Engineer: The target is a helix-turn-helix domain-containing protein from Actinomycetota, possibly just one domain: MEDIGQRLKELRQSRKLSMRKVSEASGFSISFLSKLENGKSSITIKNLIKLLNFYGVTLADIFSGEVVRKIAFPKEERKKVDSPESVTLELLVDESDVEMEPLLGTFKAHARYMDPIEHGGEEFAMVLKGEFRFELGDTAHHLREGDCVYFQGQQSHSWENLSGEEGSLLMVITPPSV

The starting antibody Fv, numbered sequentially along each chain: VH: QVQLVQSGAEVKKPGSSVKVSCKASGGTIRKGPVSWVRQAPGQGLEWMGWIHPYNSYTNYAQKFQGRVIITADESSNTAYMELNSLKSEDTAVYYCAKRQRFIEDSDGEPVKERGAIWGQGTMVTVSS VL: DIVLTQTPLSLPVSLGDQASISCRSSQSLSDWDWYNYLHWYLQKPGQSPKLLIYKTSNRASGVPDRFSGSGSGTDFTLKISRVEAEDLGVYFCSQLDQNGRWTFGAGTKLELK

Analyst: Every structure and binding outcome here is a computed prediction, with no assay behind it.

Engineer: The first candidate is heavy N55F + heavy F102L + light L96Y. Heavy N55 hydrogen-bonds to target G120's backbone, heavy F102 holds target D82, and light L96 has no steady partner. How does it stack up against the parent, our starting design?

Analyst: Behind it in predicted binding. Heavy L102 keeps its hold and light Y96 adds nothing. Heavy F55 trades the hydrogen bond for packing on target G120, G121 and P175, perhaps crowding its neighbors off those glycines.

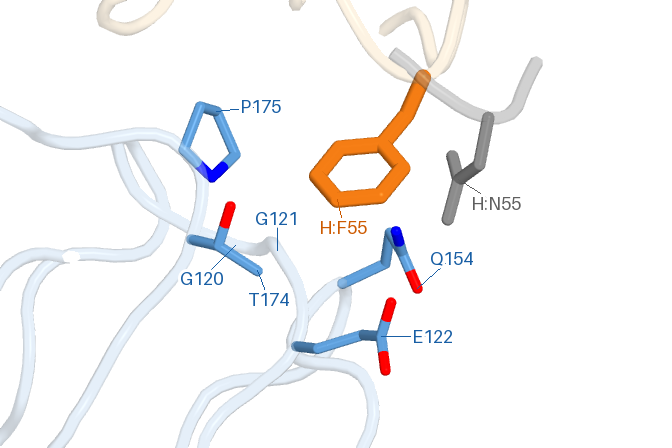
Heavy N55F near target G120, G121 and P175, with the old side chain gray, the new orange and target residues blue. Throughout, dashed lines are the polar contacts of just the one model drawn; the text goes by what most predictions agree on, which may be fewer bonds.

Engineer: In heavy I103P + light D33M, the isoleucine rests on target V178 and the aspartate grazes target M114. Estimate the effect on binding.

Analyst: Likely impaired. Both new residues pack on those partners, but heavy F102 loses its backbone hydrogen bond with target D82. Proline may bend CDR-H3 out of register.

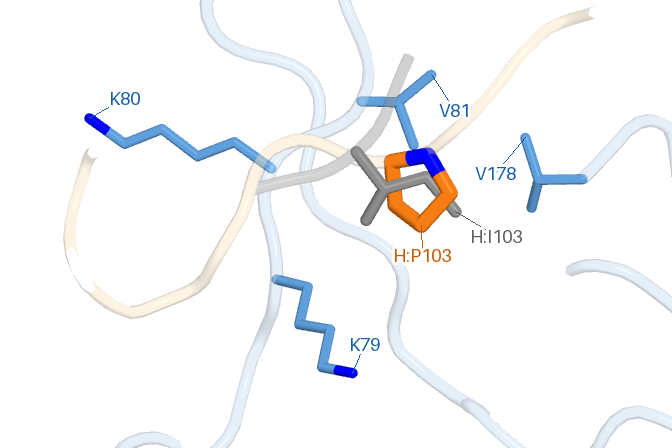
Heavy I103P near target V81 and V178.

Engineer: Heavy R30, Y54 and N55 respectively salt-bridge target E99, cover G121 and P175, and bond to G120. Weaker or stronger with heavy R30Y + Y54E + N55P?

Analyst: Predicted weaker. Heavy P55 packs on the glycines, but the salt bridge, hydrogen bond and aromatic packing disappear. Any of those losses could matter.

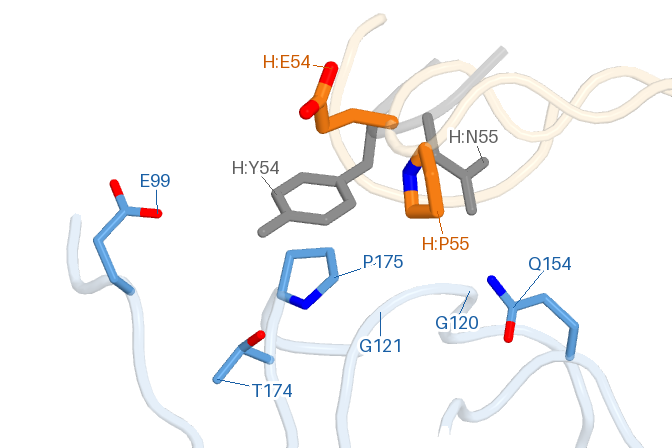
Heavy N55P + Y54E near target G120, G121 and P175.

Engineer: Heavy D105 skims target R78 and K79, while light K55 salt-bridges target D82. Heavy D105E + light K55R would impair recognition. True?

Analyst: Not true; predicted recognition stays steady, and the parent stands. Both new side chains only brush the target, so that salt bridge may be dispensable.

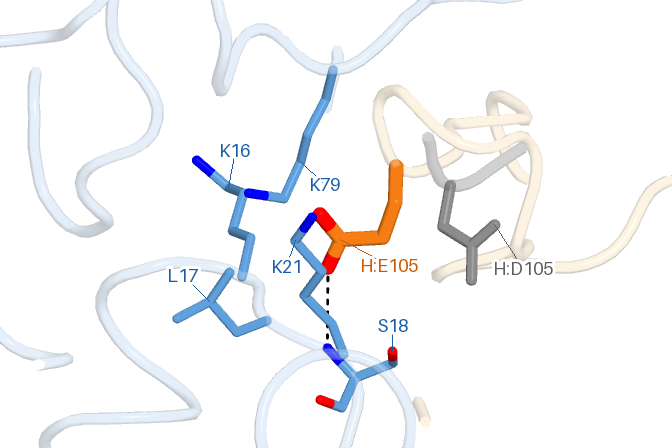
Heavy D105E near target K16, S18 and K21.

Engineer: Heavy K31 contacts target P176 and V178, light W32 lies on target R112 and M114, and light K55 pairs with target D82. Does heavy K31I + light W32E + light K55S weaken binding?

Analyst: Yes, severely, the prediction says. No reliable bound arrangement emerges, so the contacts cannot explain it. Changing three contact residues together may remove too much support.

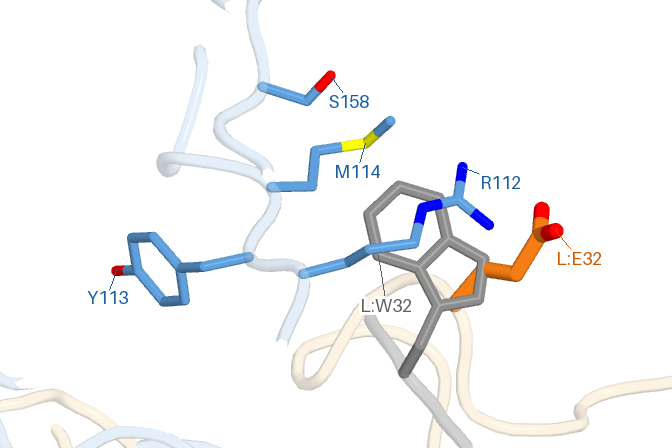
Light W32E, overlaid on the parent's pose, near target R112 and M114.

Engineer: Next is heavy F102I + heavy E104Y + light Q98Y. The heavy residues pair backbones with target D82 and K80, and the glutamine touches target M114. How does it compare?

Analyst: Ahead in predicted binding, so it becomes the parent. Both backbone bonds survive. Heavy Y104 also packs on and hydrogen-bonds to target D82, while light Y98 adds a backbone bond with target I117. Removing a negative charge near D82 plausibly helps, though the swaps share the credit.

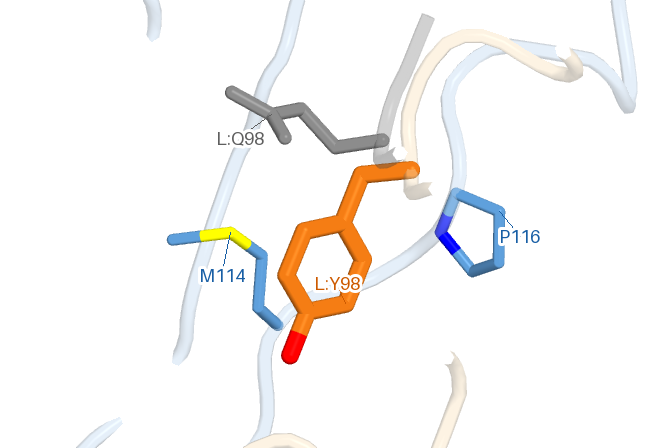
Light Q98Y near target M114 and P116.

Engineer: Consider heavy Y104W + light L96Y + light Y98W, replacing both those tyrosines and a leucine that grazes target E118. Improved, impaired or maintained?

Analyst: Likely impaired. The tryptophans keep target K80 and M114 but lose D82 and I117, and light Y96 finds no steady partner. Larger rings apparently cannot reproduce tyrosine's fit.

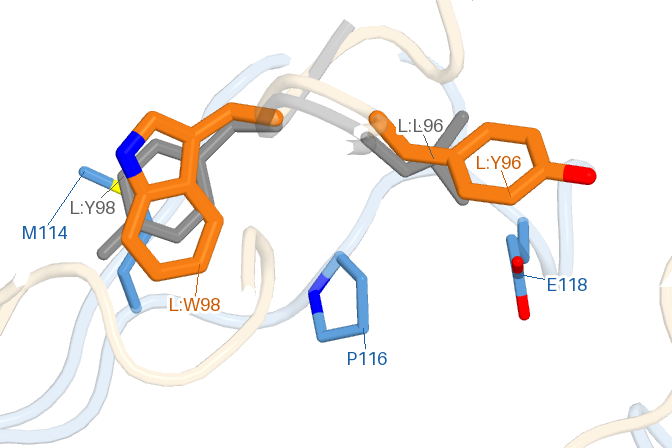
Light Y98W + L96Y near target M114, P116 and E118.

Engineer: Heavy R101 packs on target V81 and V178 and hydrogen-bonds to S177. Weaker or stronger with heavy R101D?

Analyst: Much weaker, as modelled, from this swap alone. Aspartate hardly reaches target S177 and V178, and heavy Y104 loses its bond to target D82. A short, negative side chain probably suits this acidic neighborhood poorly.

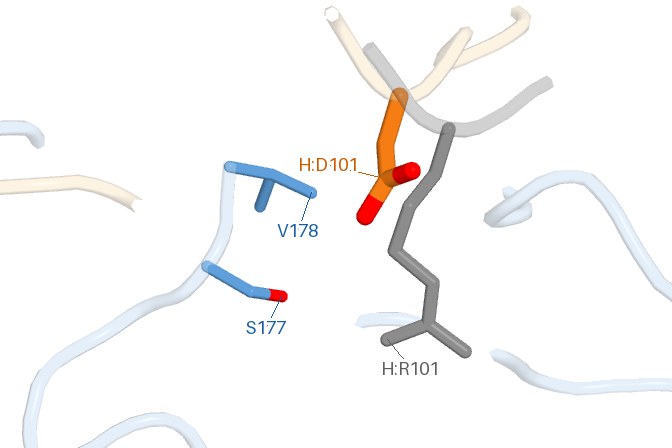
Heavy R101D near target S177 and V178, with the parent overlaid on the new pose.

Engineer: Heavy K31 now rests on target P176, and light D33 has no steady partner. Suppose I say heavy K31H + light D33N impairs recognition?

Analyst: Not true; predicted recognition improves, and both swaps carry forward. Heavy H31 keeps target P176 and adds packing and a hydrogen bond with E99. Light N33 only brushes target M114, so histidine is the likelier contributor, though shedding a charge could help.

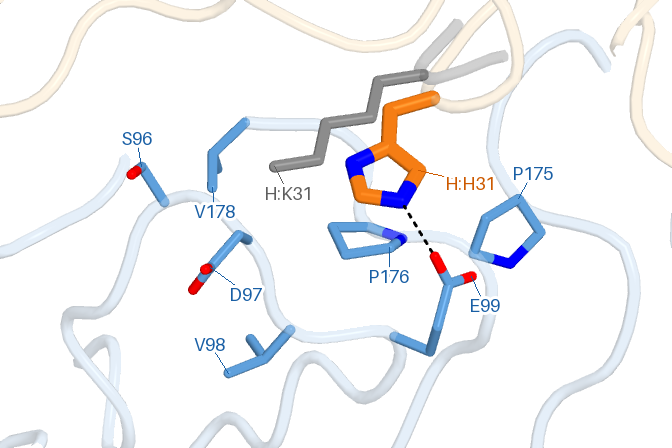
Heavy K31H near target E99 and P176.

Engineer: Heavy H52 sits against target P175. Does heavy H52L weaken binding?

Analyst: No, it is predicted to strengthen it, giving a new parent. Leucine settles on target G120, and heavy Y54 exchanges its hydrogen bond with target E122 for bonds to Q152 and G121's backbone. Leucine may seat the whole loop better over the exposed glycines.

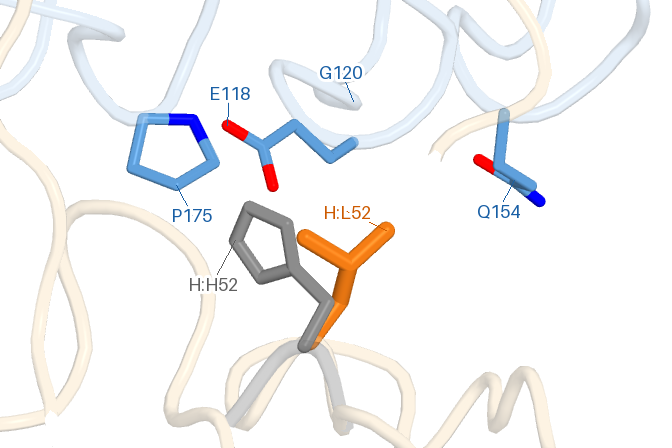
Heavy H52L near target G120 and P175.

Engineer: Heavy Y57 packs on target Q154, and light W32 on target R112 and M114. Where does heavy Y57I + light W32G stand?

Analyst: Behind the parent in computed binding. Isoleucine keeps its contact, but glycine has no side chain to replace the indole's broad face, a likely cost. Heavy Y54 also gives up its two new bonds.

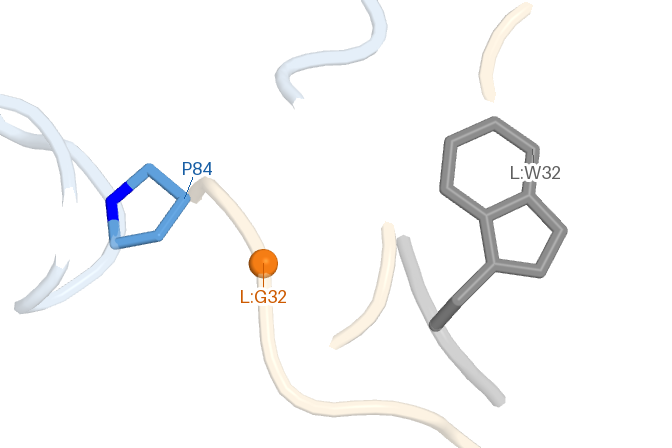
Light W32G near target P84, with the parent overlaid on the new pose.

Engineer: Heavy Y104 holds target K80 and D82, and heavy D107 salt-bridges target K21. Your estimate for heavy Y104Q + D107G?

Analyst: Likely a large impairment. Glutamine keeps only the backbone bond to K80, and glycine loses the bridge. As with tryptophan, the missing grip on D82 is a suspect.

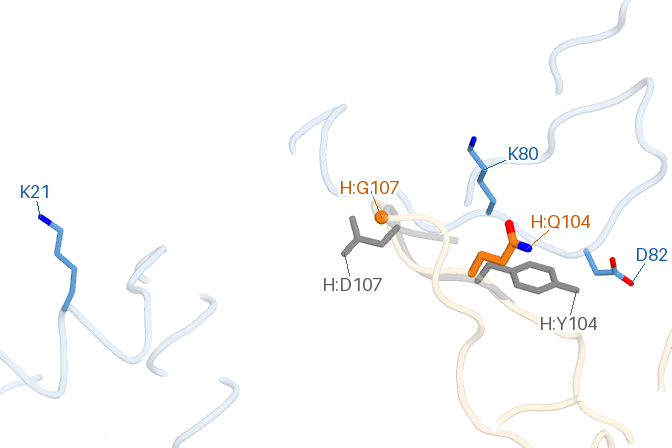
Heavy Y104Q + D107G near target K21, K80 and D82.

Engineer: Heavy P33 lies against target E118, and heavy Y57 against Q154. Is heavy P33L + Y57H weaker or stronger?

Analyst: Far weaker, by prediction. Leucine reaches target I117 as well, but histidine loses Q154, and heavy R30, H31 and W50 all lose packing. Replacing the compact proline may displace nearby residues.

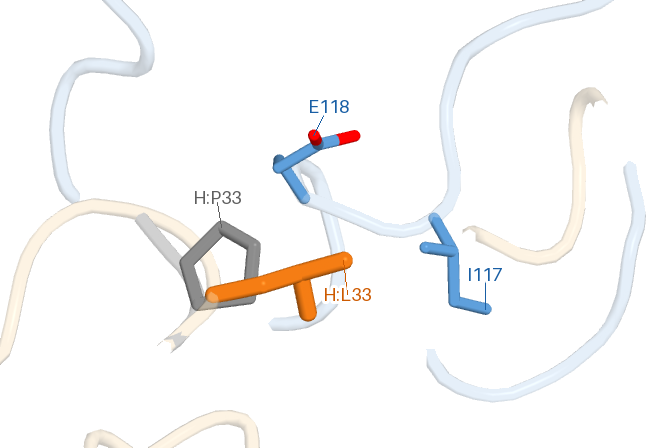
Heavy P33L near target I117 and E118, with the parent overlaid on the new pose.

Engineer: Heavy N55 now skims target Q152 and Q154, heavy Y57 covers Q154, and light Y35 has no steady partner. Heavy N55M + heavy Y57V + light Y35I would impair recognition. True?

Analyst: True, and the predicted loss is large. Methionine gains target G120 and isoleucine gains P116, but valine scarcely reaches Q154 and heavy H31 lets go of target E99. The new packing seems to come at the expense of established contacts.

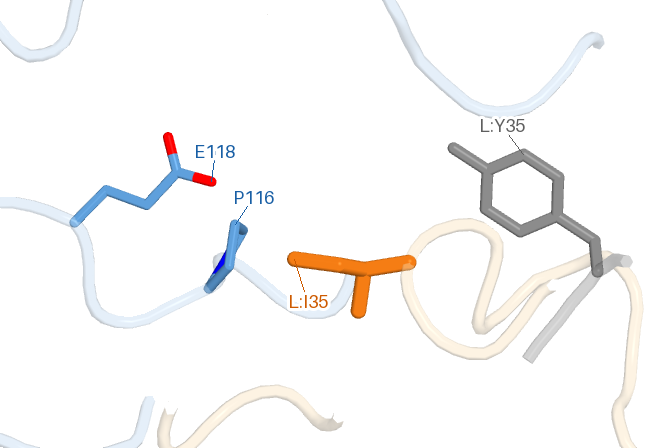
Light Y35I near target P116 and E118, with the parent overlaid on the new pose.

Engineer: Heavy D105 grazes target R78 and K79, and heavy V111 packs on K79. Does heavy D105S + V111I weaken binding?

Analyst: No, predicted binding looks unaffected, so the parent stays. Both positions keep their contacts. Heavy D107's bridge to target K21 disappears without evident cost, pointing further toward heavy Y104Q as the earlier problem.

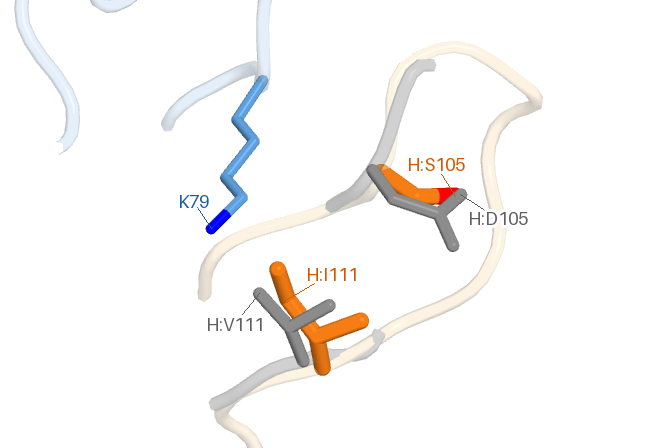
Heavy D105S + V111I near target K79.

Engineer: Take heavy P33L + heavy Y104E + light Y35F. The proline meets target E118, heavy Y104 holds target K80 and D82, and light Y35 is unengaged. How does it stack up?

Analyst: Far behind in predicted binding. Leucine adds target I117 and phenylalanine gains P116, but glutamate loses D82, which may repel it. Heavy H31 also loses target E99.

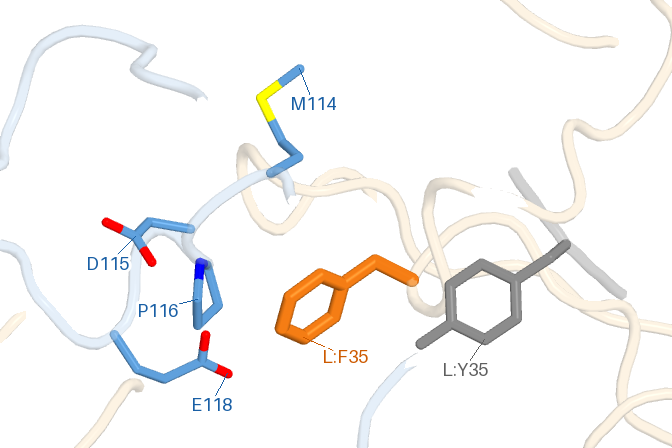
Light Y35F near target P116 and E118, with the parent overlaid on the new pose.

Engineer: Which design is best overall?

Analyst: The parent carrying heavy K31H + H52L + F102I + E104Y and light D33N + Q98Y. It is predicted to bind far better than the start, with a confidently modelled interface: VH: QVQLVQSGAEVKKPGSSVKVSCKASGGTIRHGPVSWVRQAPGQGLEWMGWILPYNSYTNYAQKFQGRVIITADESSNTAYMELNSLKSEDTAVYYCAKRQRIIYDSDGEPVKERGAIWGQGTMVTVSS VL: DIVLTQTPLSLPVSLGDQASISCRSSQSLSDWNWYNYLHWYLQKPGQSPKLLIYKTSNRASGVPDRFSGSGSGTDFTLKISRVEAEDLGVYFCSQLDYNGRWTFGAGTKLELK

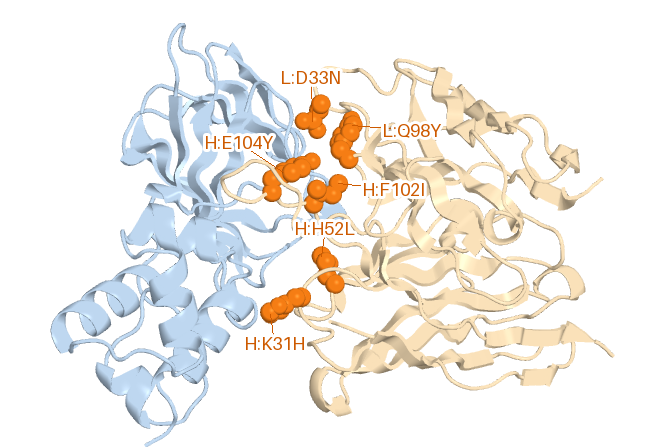
The final complex, target pale blue and binder pale orange, with changed side chains as orange spheres.

Engineer: What does this target want from a binder?

Analyst: The predictions favor a CDR-H3 that pairs backbones with target K80 and D82, with tyrosine at heavy 104 gripping D82. They favor arginine at heavy 101, which in the final model salt-bridges target D115 and hydrogen-bonds to Y113, H119 and S177. Heavy R99 meets target E118, while heavy R30 and H31 engage E99.

Around these polar anchors, they favor leucine at heavy 52 over target G120, tyrosines at heavy 54 and 57 against target P175 and Q154, and light W32 and Y98 on target M114. Heavy 105 and 111 appear tolerant.

They disfavor aspartate at heavy 101 and, on evidence from combined swaps only, proline at heavy 103 or replacing heavy P33, N55, Y57, Y104 or light W32. Extra hydrophobic contact is a poor trade when it dislodges the anchors.